# Side-chain edits in a minibinder against a deaminase

The surface covered by the binder was an exposed face of the target deaminase's β-sheet, together with its bordering loops. One side of this face was rich in phenylalanine, valine and isoleucine, whereas the other presented charged and hydroxyl-bearing side chains. The 85-residue minibinder laid its own strands across both.

Target sequence: METISTNKAPKAIGPYSQAVKVNSFIFTSGQIPLTKDGELIDGNIKEQTEQVFKNLIAVLEAEQLTLNDVVKVTVYLKDMNEFQEMNEVYATYFKEHKPARSTVEVARLPKDVKVEIEMIAFKSE

Starting binder sequence: MDKDLKVEEETQKVKVNGRDFTVVSDRITDKNGEVLLYQLRIFEDGEKKAPAVVFKNKDGSLEVFLVTSEISREEAEEIARKLLQ

The predicted pose of the binder on its target:
């Protein structure tokens, strides 16, 4: 197992890595809408989703991957009523390539954010 | 290559150390139907506790990795054993 880190995404603030690589798969931690400097984007679901994608793209780039390498996305929402607005942003990032996706409503998220997203990517040799 | 991978999910409930978990497993298989890995999305009382990643070795043993965790490694391993063996 290899740990992955980049200064272009929020630092891991607990007992976790930004991502890990096992057997050609990359597993990101759940990204919340913090800037790379640790500032919370205290905005609506669209603004938060944009920052989350920025963070995930930065983590993938540390392994020279893009969103086209993603095979599974899990979206955690504080409020499922915000699904359509989250999805409007999501669709701008996954146009042609569409990985498997689960969307889950949860009781709460870190820092009381509206959205958290985690990804599984496959790194071909 | 990515387009040849299949992801199927299943939801199960399991009790470990007196705690009740809801676990959504994401089973990832290749084009030949071989399981490459499981991602276990583990919930307790509607709260996300961890994803755990599980690889099944050819000898049938499980290797469990935690990406983030509000559960112990031992609990994640026991959950994997109950659901995947």
């Amino acid at each position: 197992m290899e740990t992955i880190s980049t200064n272009k995404a929020p630092k891991a603030i607990g007992p976790y890595s930004q991502a890990v690589k096992v057997n050609s798969f990359i597993f990101t931690s759940g990204q919340i809408p913090l800037t790379k400097d640790g500032e919370l984007i205290d905005g609506n679901i669209k603004e938060q989703t944009e920052q989350v994608f920025k963070n995930l793209i930065a983590v993938l780039e540390a392994e020279q991957l893009t969103l086209n390498d993603v095979v599974k996305v899990t979206v955690y929402l504080k409020d499922m009523n915000e699904f359509q607005e989250m999805n409007e942003v999501y669709a701008t990032y996954f146009k042609e390539h569409k990985p498997a996706r689960s969307t889950v409503e949860v009781a709460r998220l870190p820092k009381d954010v509206k959205v958290e997203i985690e990804m599984i990517a496959f790194k071909s040799e | 290559m990515d387009k040849d991978l299949k992801v199927e999910e299943e939801t199960q409930k399991v009790k470990v150390n007196g705690r009740d978990f809801t676990v959504v497993s994401d089973r990832i298989t290749d084009k030949n139907g071989e399981v490459l890995l499981y991602q276990l999305r583990i919930f307790e009382d509607g709260e996300k506790k961890a994803p755990a990643v599980v690889f099944k070795n050819k000898d049938g043993s499980l290797e469990v990795f935690l990406v983030t965790s509000e559960i112990s490694r031992e609990e994640a391993e026991e959950i994997a054993r109950k659901l995947l063996q």

All structures and effects described here were computed, and none was measured experimentally. Each variant carried a single edit and was compared with the parent, meaning the best design up to that point.

## The perimeter of the interface

Phe55Lys, in binder strand 4, increased predicted affinity. The phenylalanine had rested against target Val22, Asn23 and Phe27, whereas the lysine only grazed Asn23. Binder Ile28 gained contact with target Phe25 and Phe27, binder Val7 shifted from target Ala100 to Lys72, and binder Arg41 lost its hydrogen bond to target Ser102. The benefit may therefore have come from a resettling of the interface more than from the lysine itself. The edit was carried forward.

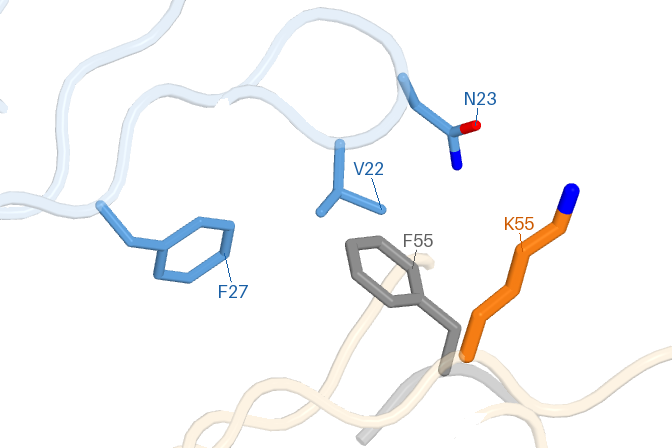
Binder Phe55Lys, with the old side chain in gray, the new one in orange, and target Val22, Asn23 and Phe27 in blue. These views use one predicted model apiece and draw its polar contacts as dashes; the text follows the consensus of the predictions, so the two can differ.

Phe43Lys, in strand 3, left predicted affinity about the same. The ring's contact with target Tyr76 gave way to glancing contacts with target Val104, Glu105 and Val106, while binder Lys48 gained packing against target Glu116. These changes may have offset one another, and the parent kept Phe43.

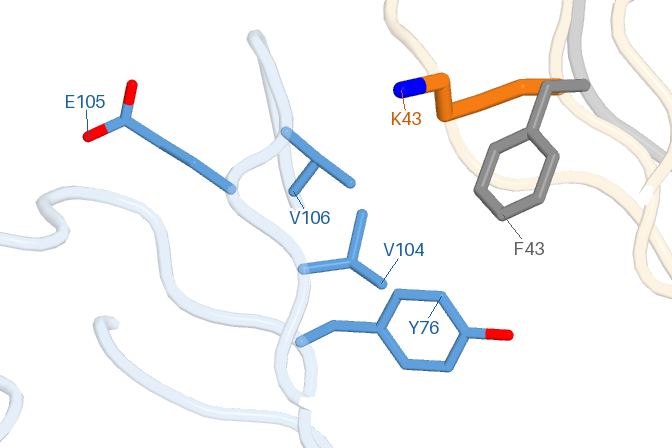
Binder Phe43Lys beside target Tyr76, Val104, Glu105 and Val106.

With Met1Val, at the binder's N-terminus, the modelled interface was neither better nor worse. Methionine had reached target Val71 and Phe122, but the shorter valine merely brushed target Asn68. The terminal side chain's packing apparently contributed little, and the edit was not retained.

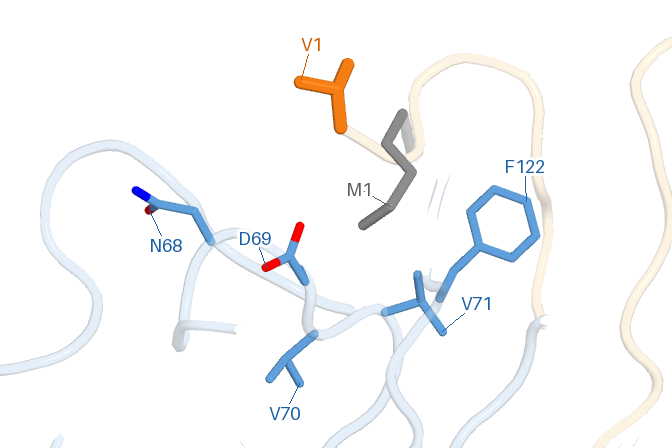
Binder Met1Val with target Asn68, Asp69, Val70, Val71 and Phe122.

The strand 4 edit Glu47Asn made no appreciable difference to predicted affinity. A salt bridge to target Arg108 was replaced by a hydrogen bond to that residue's backbone, and binder Phe43 gained contact with target Val104. A neutral polar group thus seemed able to stand in for the charge beside this loop. Glu47 stayed in the parent.

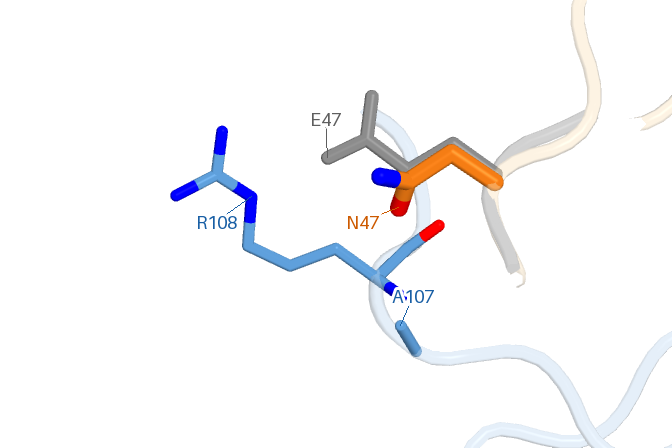
Binder Glu47Asn next to target Ala107 and Arg108.

## The middle of the sheet and adjoining loops

The modelled interface deteriorated with Gln39His, in strand 3, and the edit was dropped. Both side chains lay against target Phe27 and Ile120, so the local contacts did not explain the result. Elsewhere, binder Arg41 gained a hydrogen bond to target Thr74, but binder Met1 and Val67 parted from target Phe122 and Ser29, respectively, and binder Ser69 lost its hydrogen bond to the backbone of target Pro15. The rigid ring may have altered how the binder sat on the sheet.

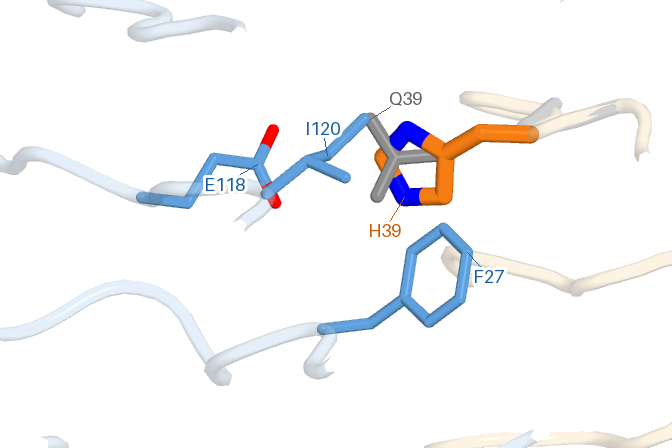
Binder Gln39His with target Phe27, Glu118 and Ile120.

Predicted affinity held roughly steady with Thr68Phe, in strand 5. Like the threonine, the phenylalanine leaned on target Tyr16, while the hydrogen bond from binder Ser69 to the target Pro15 backbone disappeared. Pairing aromatic rings at this loop offered no evident net advantage, and Thr68 was kept.

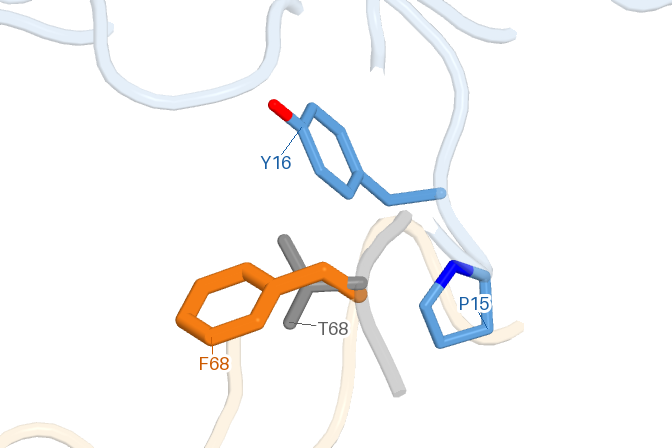
Binder Thr68Phe beside target Pro15 and Tyr16.

Pro51Leu, in strand 4, produced a large increase in predicted affinity. Proline had scarcely reached target Glu118, whereas leucine settled against it, and binder Lys3 formed a salt bridge with target Asp69. Leucine probably filled the space better, and it also restored the backbone NH that proline lacks, which may suit a strand. The gain came despite the loss of the contact between binder Met1 and target Phe122 and of the bond between binder Ser69 and target Pro15, suggesting that neither was essential. This variant became the parent.

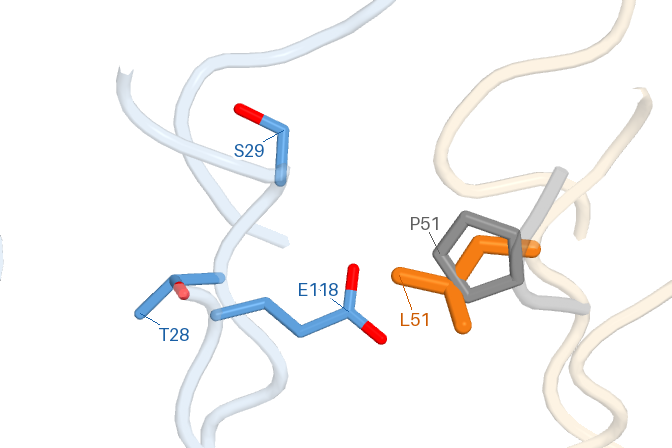
Binder Pro51Leu with target Thr28, Ser29 and Glu118.

## The hydrophobic patch and neighbouring Lys72 of the target

Val53Phe, also in strand 4, caused the modelled interface to deteriorate severely. Valine had nestled against target Val22 and Phe27, but the variant could not be placed reliably on the target, leaving no new contacts to interpret. A plausible reading was that the site had room for a small hydrophobic side chain and could not accommodate a ring. Val53 was retained.

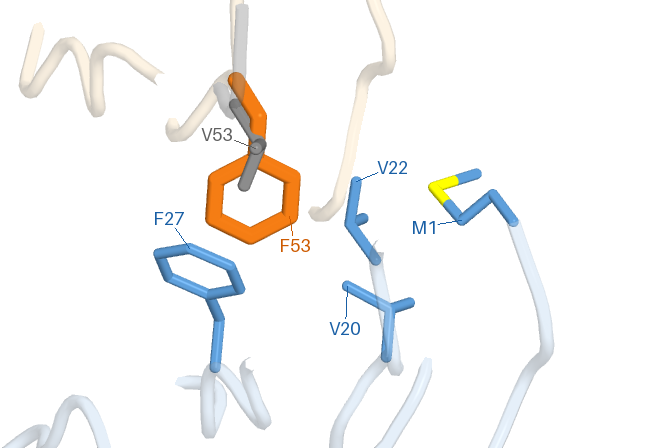
Binder Val53Phe with target Met1, Val20, Val22 and Phe27.

Asp2Val, in the N-terminal loop, improved the modelled interface. Aspartate had made only marginal contact with target Phe122, whereas valine lay against both Val71 and Phe122 of the target. This nonpolar surface presumably suited a hydrocarbon side chain better than a carboxylate, which is costly to remove from water. The salt bridge between binder Lys3 and target Asp69 was lost in the exchange. The edit joined Phe55Lys and Pro51Leu in the parent.

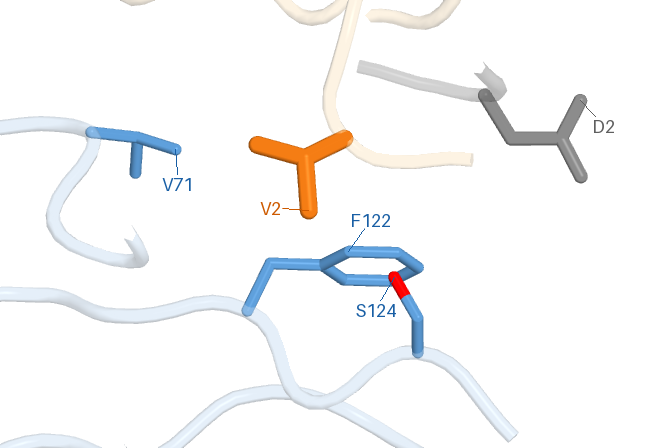
Binder Asp2Val near target Val71, Phe122 and Ser124, with the old binder superimposed on the new pose.

Predicted affinity decreased with Glu9Gln, in strand 1, and the parent was unchanged. Glutamine preserved the hydrogen bond to target Ser102 but could not maintain the salt bridge to target Lys72. Binder Val7 also lost contact with target Val71. Because glutamate and glutamine are nearly the same size, the missing charge was the likeliest cause.

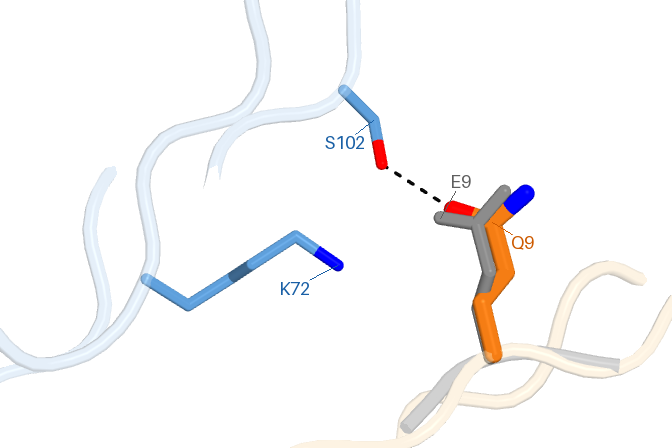
Binder Glu9Gln with target Lys72 and Ser102.

Leu37Arg, in strand 3, sharply decreased predicted affinity and was discarded. Leucine had sat among target Val22, Phe25 and Phe27, and with arginine no dependable binding arrangement emerged. Burying a charged guanidinium group in the middle of this hydrophobic patch would probably carry a heavy desolvation cost.

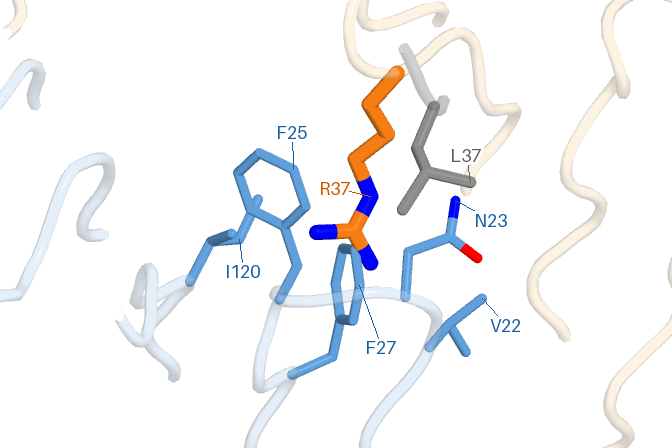
Binder Leu37Arg, overlaid on the earlier design's pose, with target Val22, Asn23, Phe25, Phe27 and Ile120.

With Asp26Ile, in strand 2, the modelled interface deteriorated markedly. The salt bridge to target Lys72 was replaced by nonpolar contact with target Lys72 and Ile120. Binder Ile28 also drew away from target Phe27, while binder Arg41 gained a hydrogen bond to target Thr74. As with Glu9Gln, the result suggested that the target lysine favoured acidic partners, whose loss added packing did not repay. Asp26 was kept.

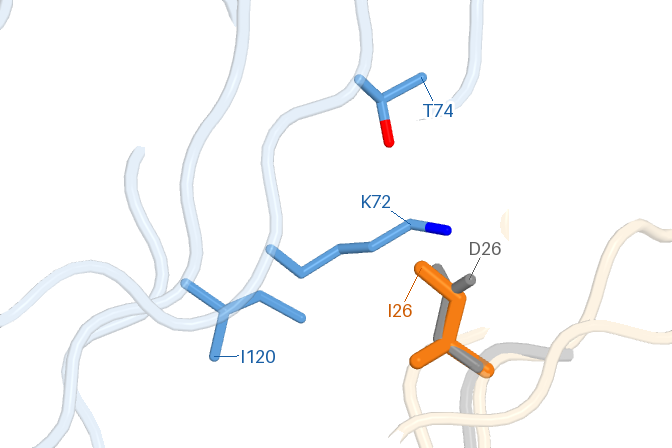
Binder Asp26Ile beside target Lys72, Thr74 and Ile120.

Phe65Trp, in strand 5, had essentially no effect on predicted affinity. Either ring lay against target Met1 and Val22, and the larger indole found no new partner. This edge of the patch appeared to tolerate extra bulk without rewarding it, and Phe65 remained.

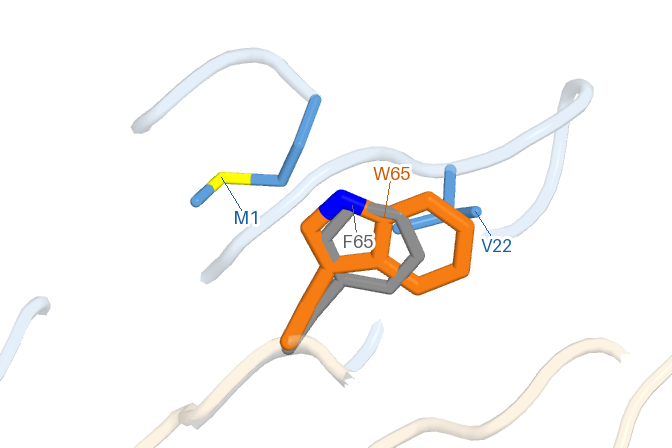
Binder Phe65Trp with target Met1 and Val22.

## The polar face and its margin

Arg41Asn, in strand 3, led to a large decrease in predicted affinity and was not adopted. Arginine had stretched over target Thr74, close to the like charge of target Lys72. Asparagine removed that potential repulsion and formed hydrogen bonds to target Tyr76 and Glu118, but gave up the Thr74 contact. The long arginine may have covered this surface in a way that a short amide could not.

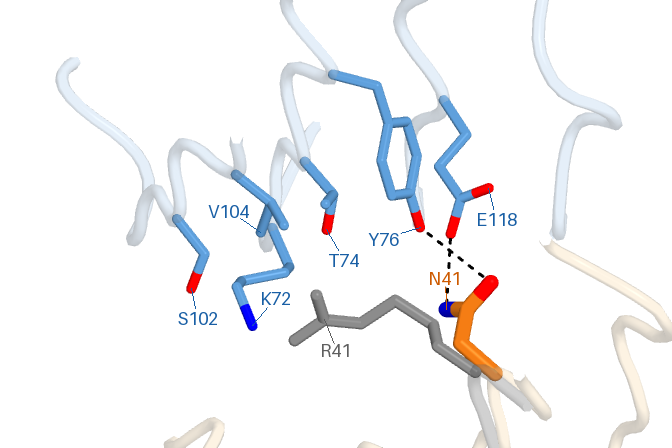
Binder Arg41Asn among target Lys72, Thr74, Tyr76, Ser102, Val104 and Glu118.

The strand 1 edit Val7Lys made the modelled interface deteriorate substantially. Valine had fitted against target Val71 and Lys72, whereas lysine touched target Val71 and Ala100. A positive charge near target Lys72 may have been unfavourable, as may the loss of a compact, β-branched residue well suited to a strand. The parent kept Val7.

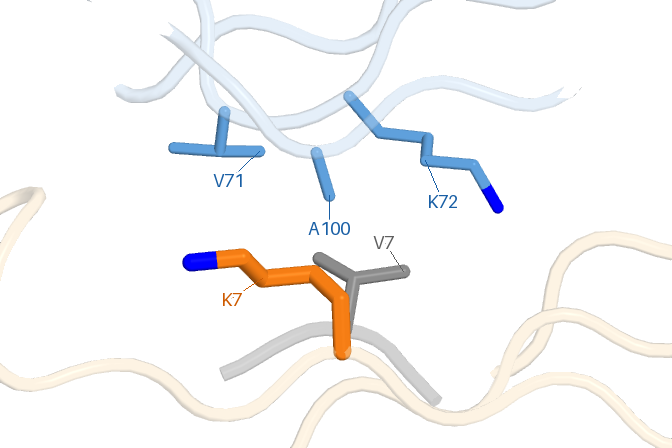
Binder Val7Lys with target Val71, Lys72 and Ala100.

Predicted affinity fell steeply with Arg41His, in strand 3, so the arginine stayed. Histidine preserved the contact with target Thr74 and added hydrogen bonds to target Tyr76 and Glu118, while binder Asp26 gained packing against target Lys72. The contacts did not explain the decrease, and loss of Thr74 packing could not account for both replacements at this position. Arginine's length or charge, perhaps acting on nearby acidic residues, may have been what both lacked.

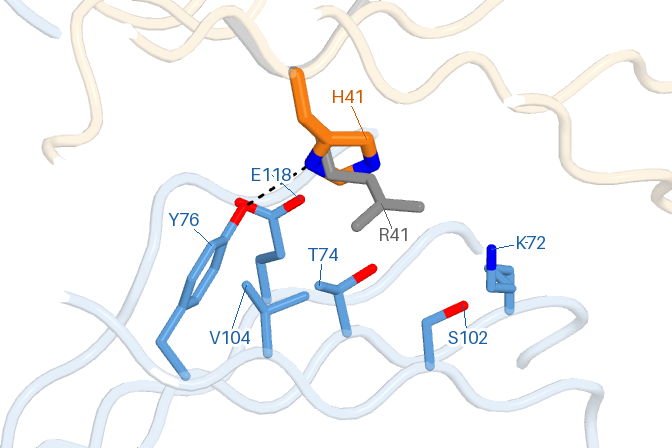
Binder Arg41His among target Lys72, Thr74, Tyr76, Ser102, Val104 and Glu118.

## The interface as a whole

The best design combined Asp2Val, Pro51Leu and Phe55Lys. Its interface was modelled with confidence, and its predicted affinity was far higher than that of the starting design.

Final binder sequence: MVKDLKVEEETQKVKVNGRDFTVVSDRITDKNGEVLLYQLRIFEDGEKKALAVVKKNKDGSLEVFLVTSEISREEAEEIARKLLQ

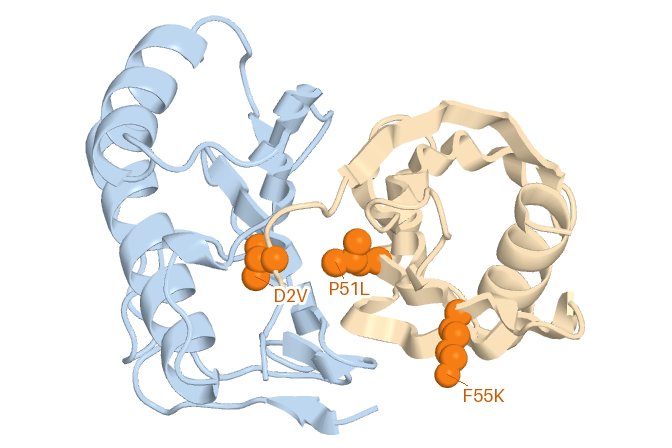
The final complex, with the target in pale blue, the binder in pale orange and the side chains that differ from the start as orange spheres.

The predictions favoured aliphatic side chains of fitting size over the target's hydrophobic surface. Binder Leu37 and Val53 covered the patch formed by target Val22, Phe25 and Phe27, alongside binder Ile28 and Leu36, which were not varied. Valines at binder positions 2 and 7 extended this coverage around target Val71, and leucine was strongly preferred to proline at binder position 51, opposite target Glu118. On the polar side, the predictions favoured acidic residues at binder positions 9 and 26 to pair with target Lys72, and arginine at position 41 over target Thr74. Between the two regions, glutamine was preferred to histidine at binder position 39.

Binder positions 1, 43, 47, 65 and 68 tolerated the replacements tried, and position 55 fared better with lysine than with phenylalanine. The changes to avoid, according to the predictions, were a bulky ring at binder position 53, a long cationic side chain at 7 or 37, removal of either acid facing target Lys72, and exchange of binder Arg41 for a shorter polar residue, even one that made new hydrogen bonds.